Designing a nanobody against a DUF1364 domain-containing protein

Target sequence: MKIVSKKLRDSARDQDCTLRLDGCRFSPEFTVLCHLPVGMKGVGLKSPDLFAVFGCDHCHAVIDGRAHGHYTEADLLRALAETQMIWVRMGLLKIQGVAA

Starting nanobody, numbered sequentially along the chain: QVQLQESGGGLVMTGGSLRLSCAVSGRTDDIFAFAWFRQAPGKEREFVSGMYVSDDRSYSADSVKDRFTISRDKTKNTVYLQMNSLKPEDTAVYYCAANVNLDWFRRRREESYDYWGQGTQVTVSS

The two are predicted to dock like this:
């Protein structure tokens, strides 16, 4: 199943970077939706938009392997948790049985 | 409910240093970020420095980023602002603030902070 959402992708606009790795911009003007490297490998497969975080250009490049930098799985998990909570607050992620 | 109380303000000479303290009490488990703001006479309140509780990473306004450092001591429930190389333009009332609502990550904006201290005066003389 593909999860592709323009609203999720646009939600990164003007948000703080949730990755906050060394060298982070700490400025919302560079933030985009950054897909995490989760088990969606193979020809024609794409990571779902649900498995993404708000990342500045620097932090995005680091987790993609395009720039040098250290990060851990805990960094990725924290950033994902914060991003998903922001989506719940924005009404972009709705949990059945939880009031929006 | 979170209570914040600043201390450590005072008069200091240009080039001097001062450390502000912010005592944090009440229900502190829900705090996601702390920040210091300041307000000079006749100016709007402005962001100085902030930190995220989850990873202790911090950030500061460009005007102070090589001179001021935010930190905290979990055992004393206290947030600090170390101010070095002080200048007359640093004269202001300094406020400690706390964010308890994760969905607002605009940490440089005062609207993102739910609790505020009363402020402490810092005066930097020539």
């Amino acid at each position: 199943m593909k999860i592709v959402s323009k609203k999720l992708r646009d939600s990164a606009r003007d948000q703080d970077c949730t990755l906050r790795l060394d060298g982070c911009r700490f400025s919302p003007e560079f933030t985009v939706l950054c897909h995490l490297p989760v088990g969606m490998k193979g020809v024609g497969l794409k990571s779902p938009d649900l498995f993404a975080v708000f990342g500045c250009d620097h932090c995005h490049a680091v987790i993609d392997g395009r720039a040098h930098g250290h990060y851990t799985e805990a960094d990725l998990l924290r950033a994902l948790a914060e991003t998903q909570m922001i989506w719940v607050r924005m009404g972009l992620l709705k949990i059945q049985g939880v009031a929006a | 409910q979170v209570q914040l109380q600043e201390s450590g303000g005072g008069l200091v000479m240009t080039g001097g240093s001062l450390r502000l303290s912010c005592a944090v009490s009440g229900r502190t488990d829900d705090i996601f970020a702390f920040a210091w703001f300041r307000q000079a006479p006749g100016k709007e309140r402005e962001f100085v420095s902030g930190m995220y509780v989850s990873d202790d990473r911090s950030y500061s306004a460009d005007s102070v980023k090589d001179r001021f450092t935010i930190s905290r001591d979990k055992t004393k429930n206290t947030v600090y602002l170390q101010m070095n190389s002080l200048k007359p333009e640093d004269t202001a009332v300094y406020y400690c603030a706390a964010n308890v609502n994760l969905d607002w990550f605009r940490r440089r904006r005062e609207e993102s902070y739910d609790y505020w201290g009363q402020g402490t005066q810092v005066t930097v003389s020539s």

All structures and binding changes described here are computed predictions, not experimental observations.

1. Is predicted binding to the target preserved in the D55N mutant? Result: No, it is reduced. The mutation removes a negative charge from the binder's CDR2 loop while keeping the side chain's size. Neither the starting design nor the mutant can be placed reliably on the target, so contacts cannot explain the drop. The starting design stays the best so far.

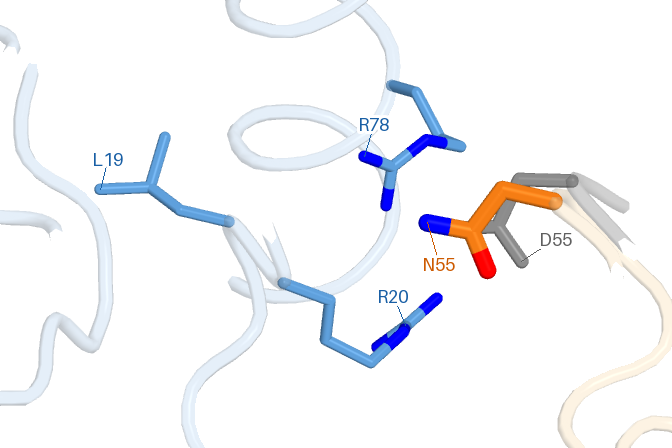
D55N with target Leu19, Arg20 and Arg78; in all close-ups the old side chain is gray, the new one orange and the target's residues blue. Only one of the repeated predictions is pictured each time, with dashes for its possible hydrogen bonds; a bond that most other predictions lack is treated as absent in the text.

2. Does F105K give the target a stronger predicted partner than the best design so far? Result: Yes, a stronger one. Replacing this aromatic CDR3 residue with a flexible, charged lysine gives the binder a defined position on the target. Lys105 only grazes target Asp14 and Gln15, too little contact to explain the gain. F105K is carried forward.

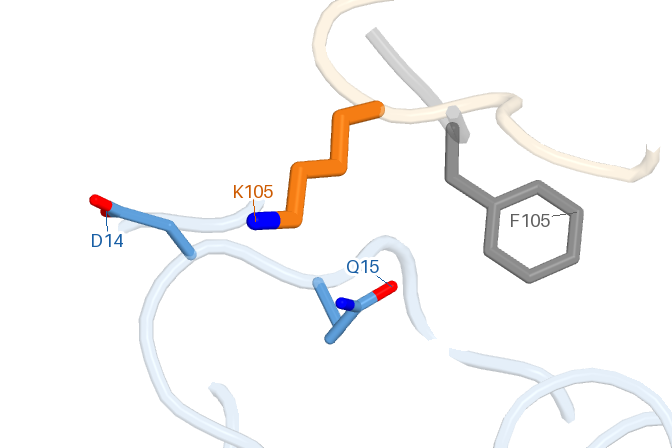
F105K with target Asp14 and Gln15, the old binder laid onto the new pose.

3. Should N101Q be considered a gain-of-binding mutant? Result: No, predicted binding is about neutral. In CDR3, Asn101 only brushes target Arg89, whereas the longer Gln101 rests against it and forms a hydrogen bond. Meanwhile, binder Leu102 trades its contact with Arg89 for one with target Glu82. The changes may offset each other, and the mutation is not kept.

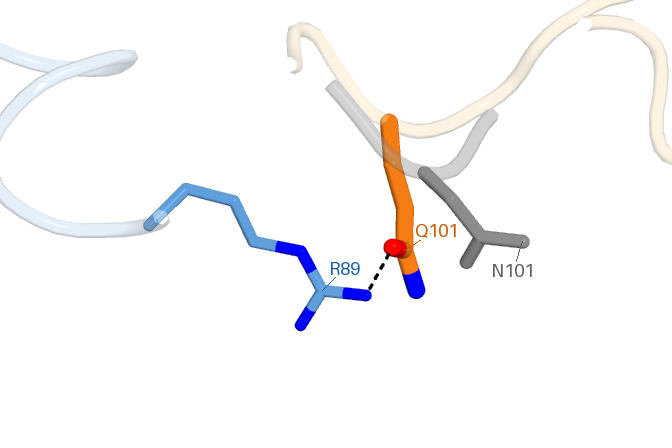
N101Q with target Arg89.

4. Where does the mutant combining R57K and L102I land relative to the best design so far? Result: Above it in predicted binding. In CDR2, Lys57 keeps the arginine's contact with target Arg20, including a hydrogen bond to its backbone, but loses the contact with target Phe26 and the salt bridge to target Asp22. In CDR3, Leu102 lies against target Arg89, while the branched Ile102 settles against Glu82 and Met85 on the same helix. A better hydrophobic fit there is plausible, but neither mutation can be credited alone. Both are carried forward.

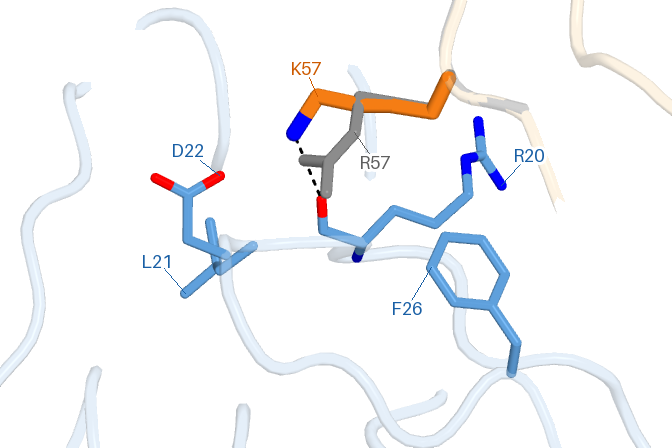
R57K with target Arg20, Leu21, Asp22 and Phe26.

5. Is predicted binding preserved with N101R, K105I and R107L together? Result: Preserved and greatly improved. All three lie in CDR3. Arg101, like the asparagine, hardly meets target Arg89, and position 105 swaps a faint contact with target Gln15 for one with Asp16. Where Arg107 leans on target Asp16, Leu107 hydrogen-bonds to it through the binder's backbone and lies against target Phe26. Binder Arg108 also gains contact with Phe26 and a hydrogen bond to the backbone of target Arg25. The loop seems to sit better as a whole, though no single mutation is isolated. All three are kept.

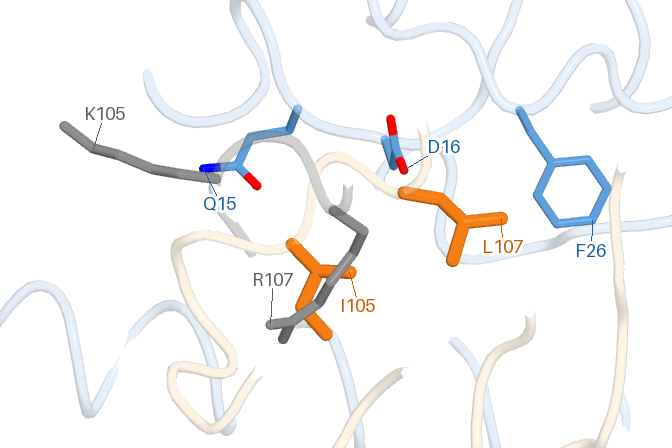
R107L and K105I with target Gln15, Asp16 and Phe26.

6. Does K57V make a stronger predicted partner than the best design so far? Result: Yes, a stronger partner. Lys57 by now touches both target Arg20 and Phe26, and Val57 keeps these contacts while giving up the hydrogen bond to the Arg20 backbone. A compact, nonpolar side chain probably suits a spot between an aromatic ring and a positive residue better than lysine does.

Elsewhere, binder Tyr52 gains contact with target Asp16, and binder Ser54 a hydrogen bond to target Arg78. Binder Arg108 moves its hydrogen bond from the backbone of target Arg25 to that of Phe26, while binder Leu107 loses touch with Phe26. K57V is carried forward.

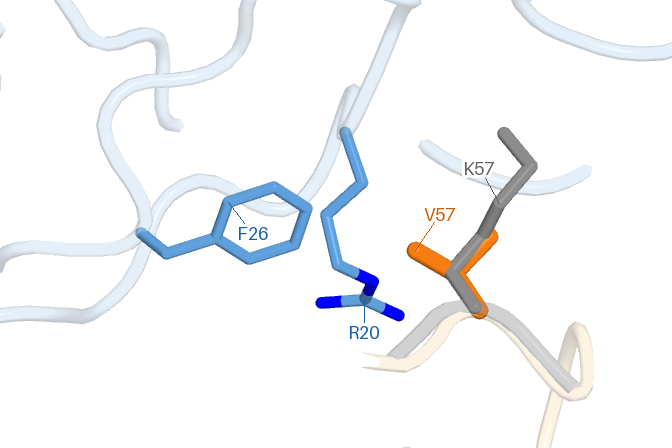
K57V with target Arg20 and Phe26.

7. Should the mutant with D55A and S58H be considered a gain in binding? Result: No, it is predicted to lose a great deal. Binder Asp55 forms salt bridges with target Arg20 and Arg78, while Ser58 only skims target Phe26. The mutant has no dependable placement. Losing the negative charge between the arginines is the likelier cause, although His58 may contribute. Neither mutation is kept.

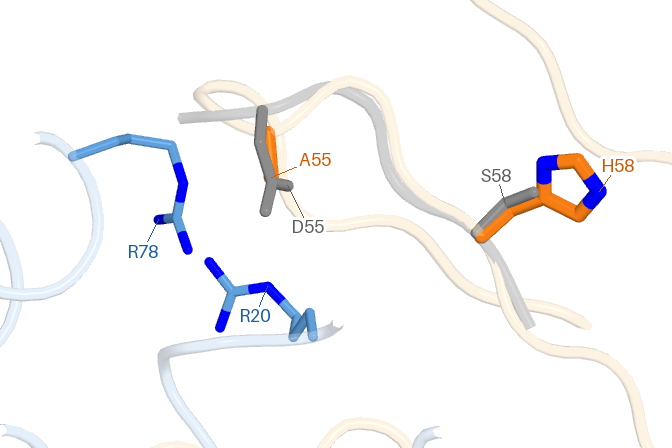
D55A and S58H with target Arg20 and Arg78, the mutant laid onto the earlier design's pose.

8. Where does the mutant with V57T, D103N and R108H land relative to the best design so far? Result: Far below it in predicted binding. Thr57 gains a hydrogen bond to target Arg20 but leaves Phe26. Asn103 stays against target Arg89, yet loses the aspartate's contact with target Met90 and its backbone hydrogen bond to target Gln15. His108 touches target Pro28 instead of holding Phe26. The bond from binder Ser54 to target Arg78 also goes, as does the packing of binder Arg106 against Gln15. The blame cannot be divided, and all three mutations are dropped.

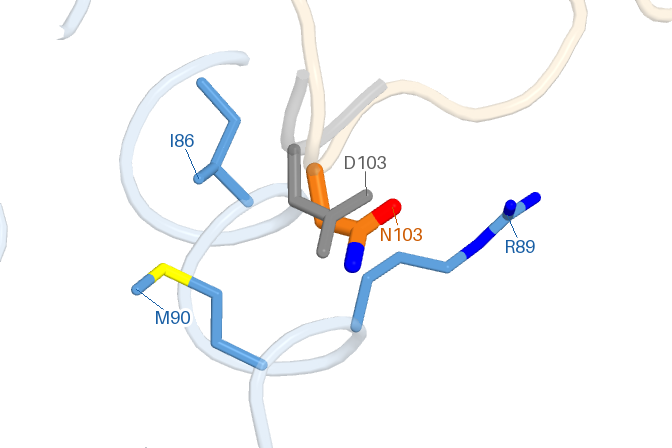
D103N with target Ile86, Arg89 and Met90.

9. Is predicted binding preserved in the S58Y mutant? Result: Yes, essentially preserved. Serine and the much larger tyrosine both make only glancing contact with target Phe26. This CDR2 position appears to lie at the rim of the interface, where extra bulk neither helps nor hinders. Ser58 stays.

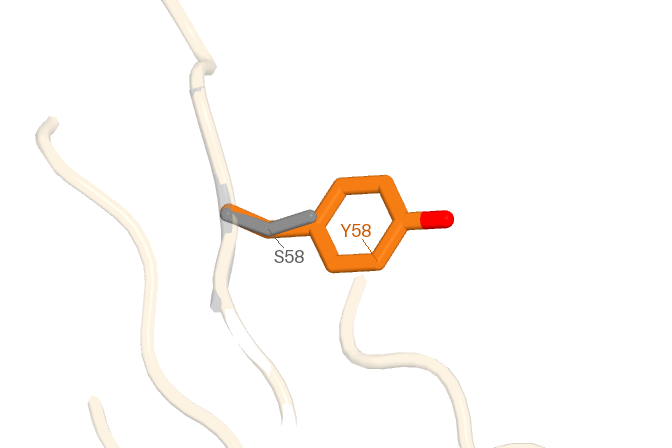
S58Y, with no target residue close enough to be drawn.

10. Do S58F and R108E together give a stronger predicted partner than the best design so far? Result: No, a much weaker one. Phe58 is as peripheral as the serine. Glu108 loses the arginine's packing and hydrogen bond with target Phe26 and brings a negative charge near target Asp16. Binder Ser54 loses its bond to target Arg78, and binder Asp103 lets go of target Gln15 and Met90. New contacts from binder Phe32, Ser54 and Trp104 do not compensate. Since tyrosine is tolerated at 58, charge repulsion at 108 is the likelier culprit. Neither mutation is kept.

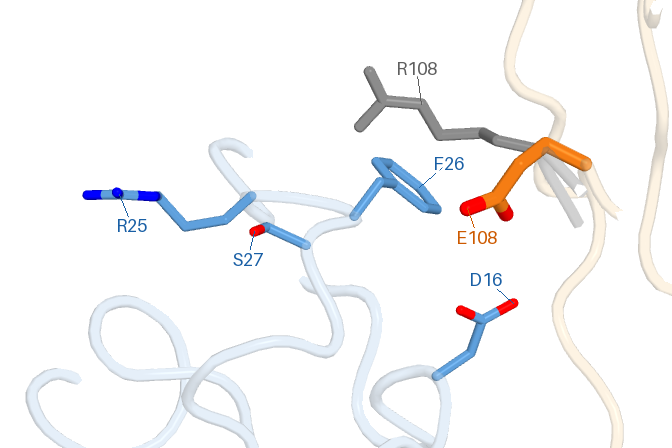
R108E with target Asp16, Arg25, Phe26 and Ser27.

11. Should Y52K be considered a gain-of-binding mutant? Result: No, the predicted loss is large. In CDR2, Tyr52 hydrogen-bonds to target Asp16 and rests against Asp16, Arg20 and Phe26. With lysine, the model no longer settles on a binding position. Lysine could in principle pair with Asp16, but it lacks the broad ring and would bring a positive charge near Arg20, which may explain the loss. Tyr52 stays.

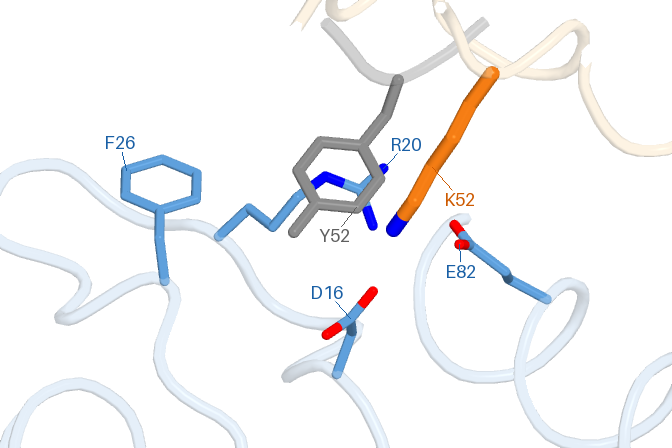
Y52K with target Asp16, Arg20, Phe26 and Glu82.

12. Where does the Y59M mutant land relative to the best design so far? Result: About on par in predicted binding. Both side chains at this CDR2 position lie against target Phe26. Methionine seems to supply enough nonpolar surface, so the tyrosine's ring and hydroxyl look dispensable. With no gain, Tyr59 stays.

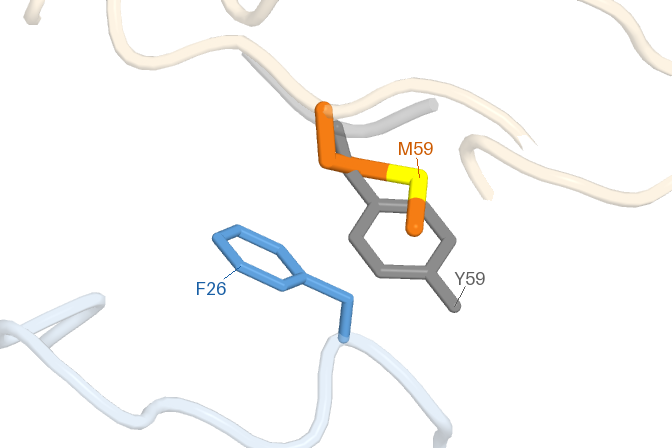
Y59M with target Phe26.

13. Is predicted binding preserved with D55T, Y59L and R108V together? Result: No, it is sharply reduced. The binder's placement becomes uncertain. Threonine cannot make the salt bridges of Asp55 to target Arg20 and Arg78, and the other mutations alter residues that hold target Phe26. The tolerance of methionine at 59 casts more suspicion on positions 55 and 108, without clearing leucine. None is kept.

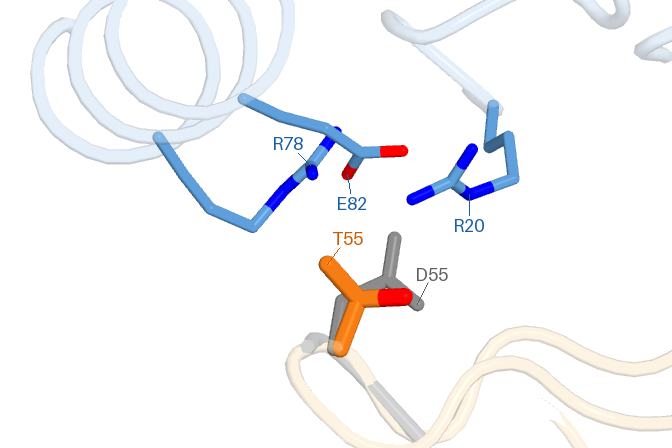
D55T with target Arg20, Arg78 and Glu82, the mutant laid onto the earlier design's pose.

14. Does D103F give the target a stronger predicted partner than the best design so far? Result: No, a far weaker one. Phe103 touches target Ile86 and Arg89, but loses the aspartate's contact with Met90 and its backbone hydrogen bond to target Gln15. Binder Ser54 also loses its bond to target Arg78, and binder Arg108 its packing against target Phe26. The bulky ring probably displaces the loop, and it removes a negative charge beside Arg89. Asp103 stays.

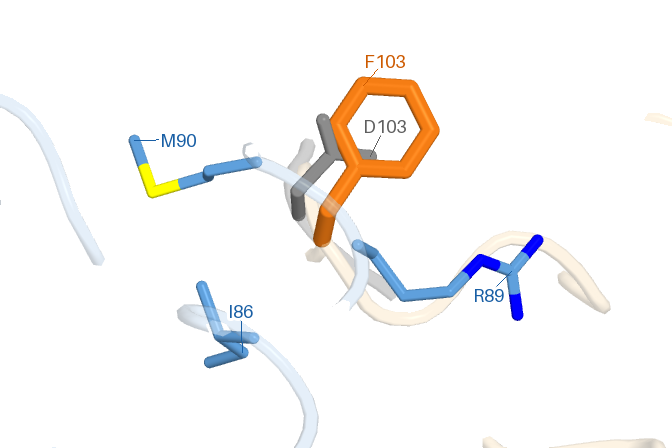
D103F with target Ile86, Arg89 and Met90.

15. Should the mutant with D29F and I105L be considered a gain in binding? Result: No, predicted binding falls steeply. Asp29 in CDR1 has no lasting contact with the target, and Ile105 only brushes target Asp16 and Glu82, yet the mutant cannot be placed with confidence. Those contacts do not explain the loss; either mutation might alter a loop's shape. Both are dropped.

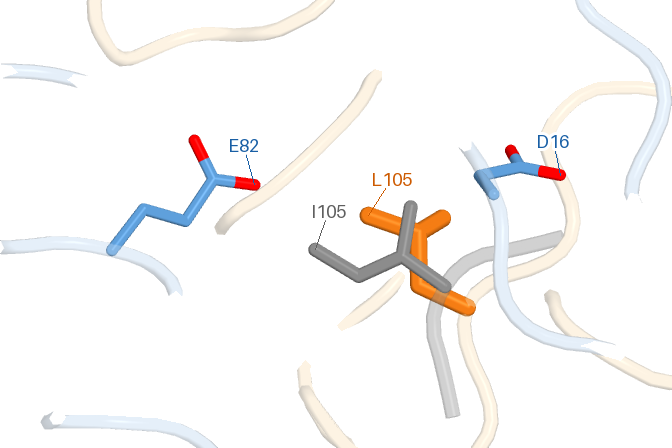
I105L with target Asp16 and Glu82, the mutant laid onto the earlier design's pose.

16. Where does the mutant with I105V and L107N land relative to the best design so far? Result: Far below it in predicted binding. Val105 gains a backbone-to-backbone hydrogen bond with target Asp16, and Asn107 keeps the leucine's backbone bond to that residue. Binder Ile102 adds contact with target Glu82. However, binder Ser54 now touches target Arg78 without bonding to it, and binder Asp103 loses target Gln15 and Met90. Local gains seem to come at the cost of the wider fit. Neither mutation is kept.

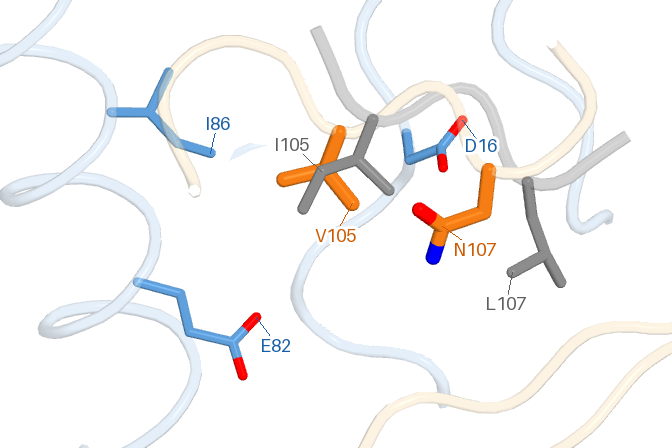
I105V and L107N with target Asp16, Glu82 and Ile86.

17. Is predicted binding preserved with Y52M, I102M and L107N together? Result: No, it is greatly reduced. No trustworthy arrangement of the complex emerges. Met52 lacks the ring and hydroxyl with which tyrosine engages target Asp16, Arg20 and Phe26. Met102 replaces an isoleucine nestled against target Met85, Ile86 and Arg89, and Asn107 makes a nonpolar position polar. Any of these could matter, and all are dropped.

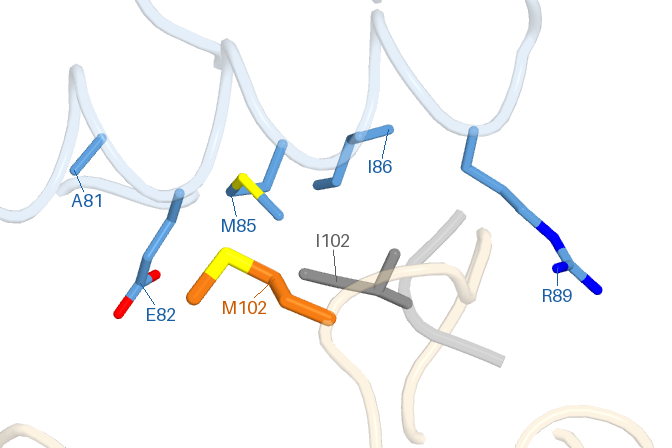
I102M with target Ala81, Glu82, Met85, Ile86 and Arg89.

18. Does R106M make a stronger predicted partner than the best design so far? Result: No, a much weaker one. In CDR3, Arg106 hydrogen-bonds to target Gln15 and the backbone of Asp14, and lies against Gln15 and Pro28. Methionine keeps only the packing with Gln15. Binder Asp103 and Trp104 gain contacts on the target helix, but in CDR2, Tyr52 loses target Phe26, and Ser54 and Asp55 loosen their hold on target Arg78. The arginine's polar tip probably helps align the whole binder. Arg106 stays.

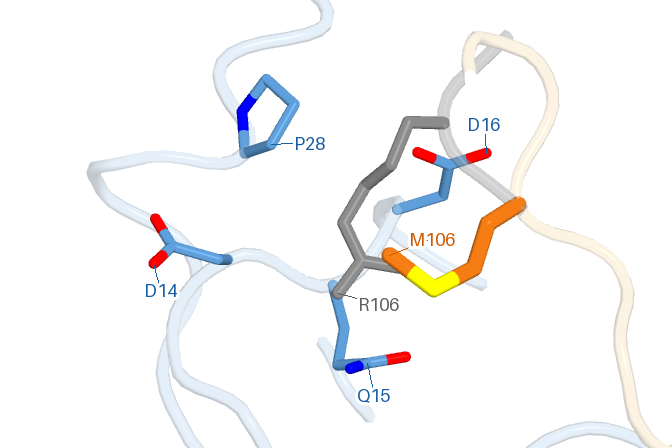
R106M with target Asp14, Gln15, Asp16 and Pro28.

The best design overall is the mutant from trial 6. It differs from the start by R57V, N101R, L102I, F105I and R107L, has a confidently modelled interface and is predicted to bind far better.

Final sequence: QVQLQESGGGLVMTGGSLRLSCAVSGRTDDIFAFAWFRQAPGKEREFVSGMYVSDDVSYSADSVKDRFTISRDKTKNTVYLQMNSLKPEDTAVYYCAANVRIDWIRLRREESYDYWGQGTQVTVSS

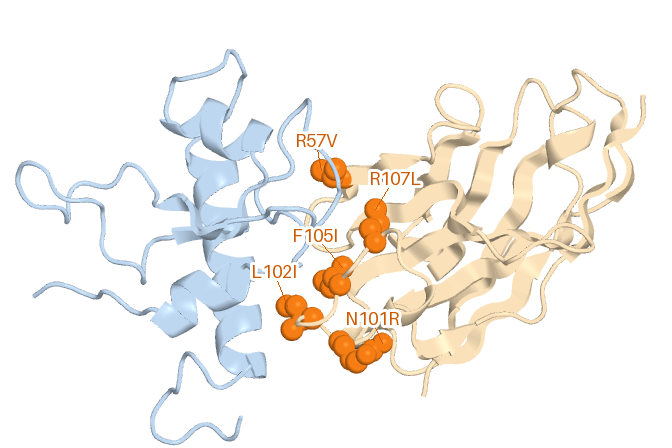
The final complex, with the target pale blue, the binder pale orange and side chains that differ from the start as orange spheres.

What does this target want from a binder? In CDR2, the predictions favor an aspartate at 55 to pair with target Arg20 and Arg78, and a tyrosine at 52 to span target Asp16, Arg20 and Phe26. They favor compact, nonpolar valine at 57 and a side chain that can cover Phe26 at 59, whether tyrosine or methionine. Position 58 accepts serine or tyrosine. Binder Ser54, never mutated, hydrogen-bonds to target Arg20, Arg78 and Glu82, and its bond to Arg78 disappears in every much weaker mutant that still has a defined position.

In CDR3, the predictions favor a small acidic residue at 103 beside target Arg89 and Met90, and an arginine at 106 to bond with target Asp14 and Gln15. They also lean toward Ile102 against the target helix, Ile105 and Leu107 near target Asp16, and Arg108 on target Phe26, although these were changed only in combination.

The predictions argue against removing the charge at 55, putting lysine at 52, placing a bulky ring at 103 or stripping the polar tip from 106, and probably against an acid at 108. They give no reason to pursue a new hydrogen bond or contact when it costs existing ones elsewhere in the interface.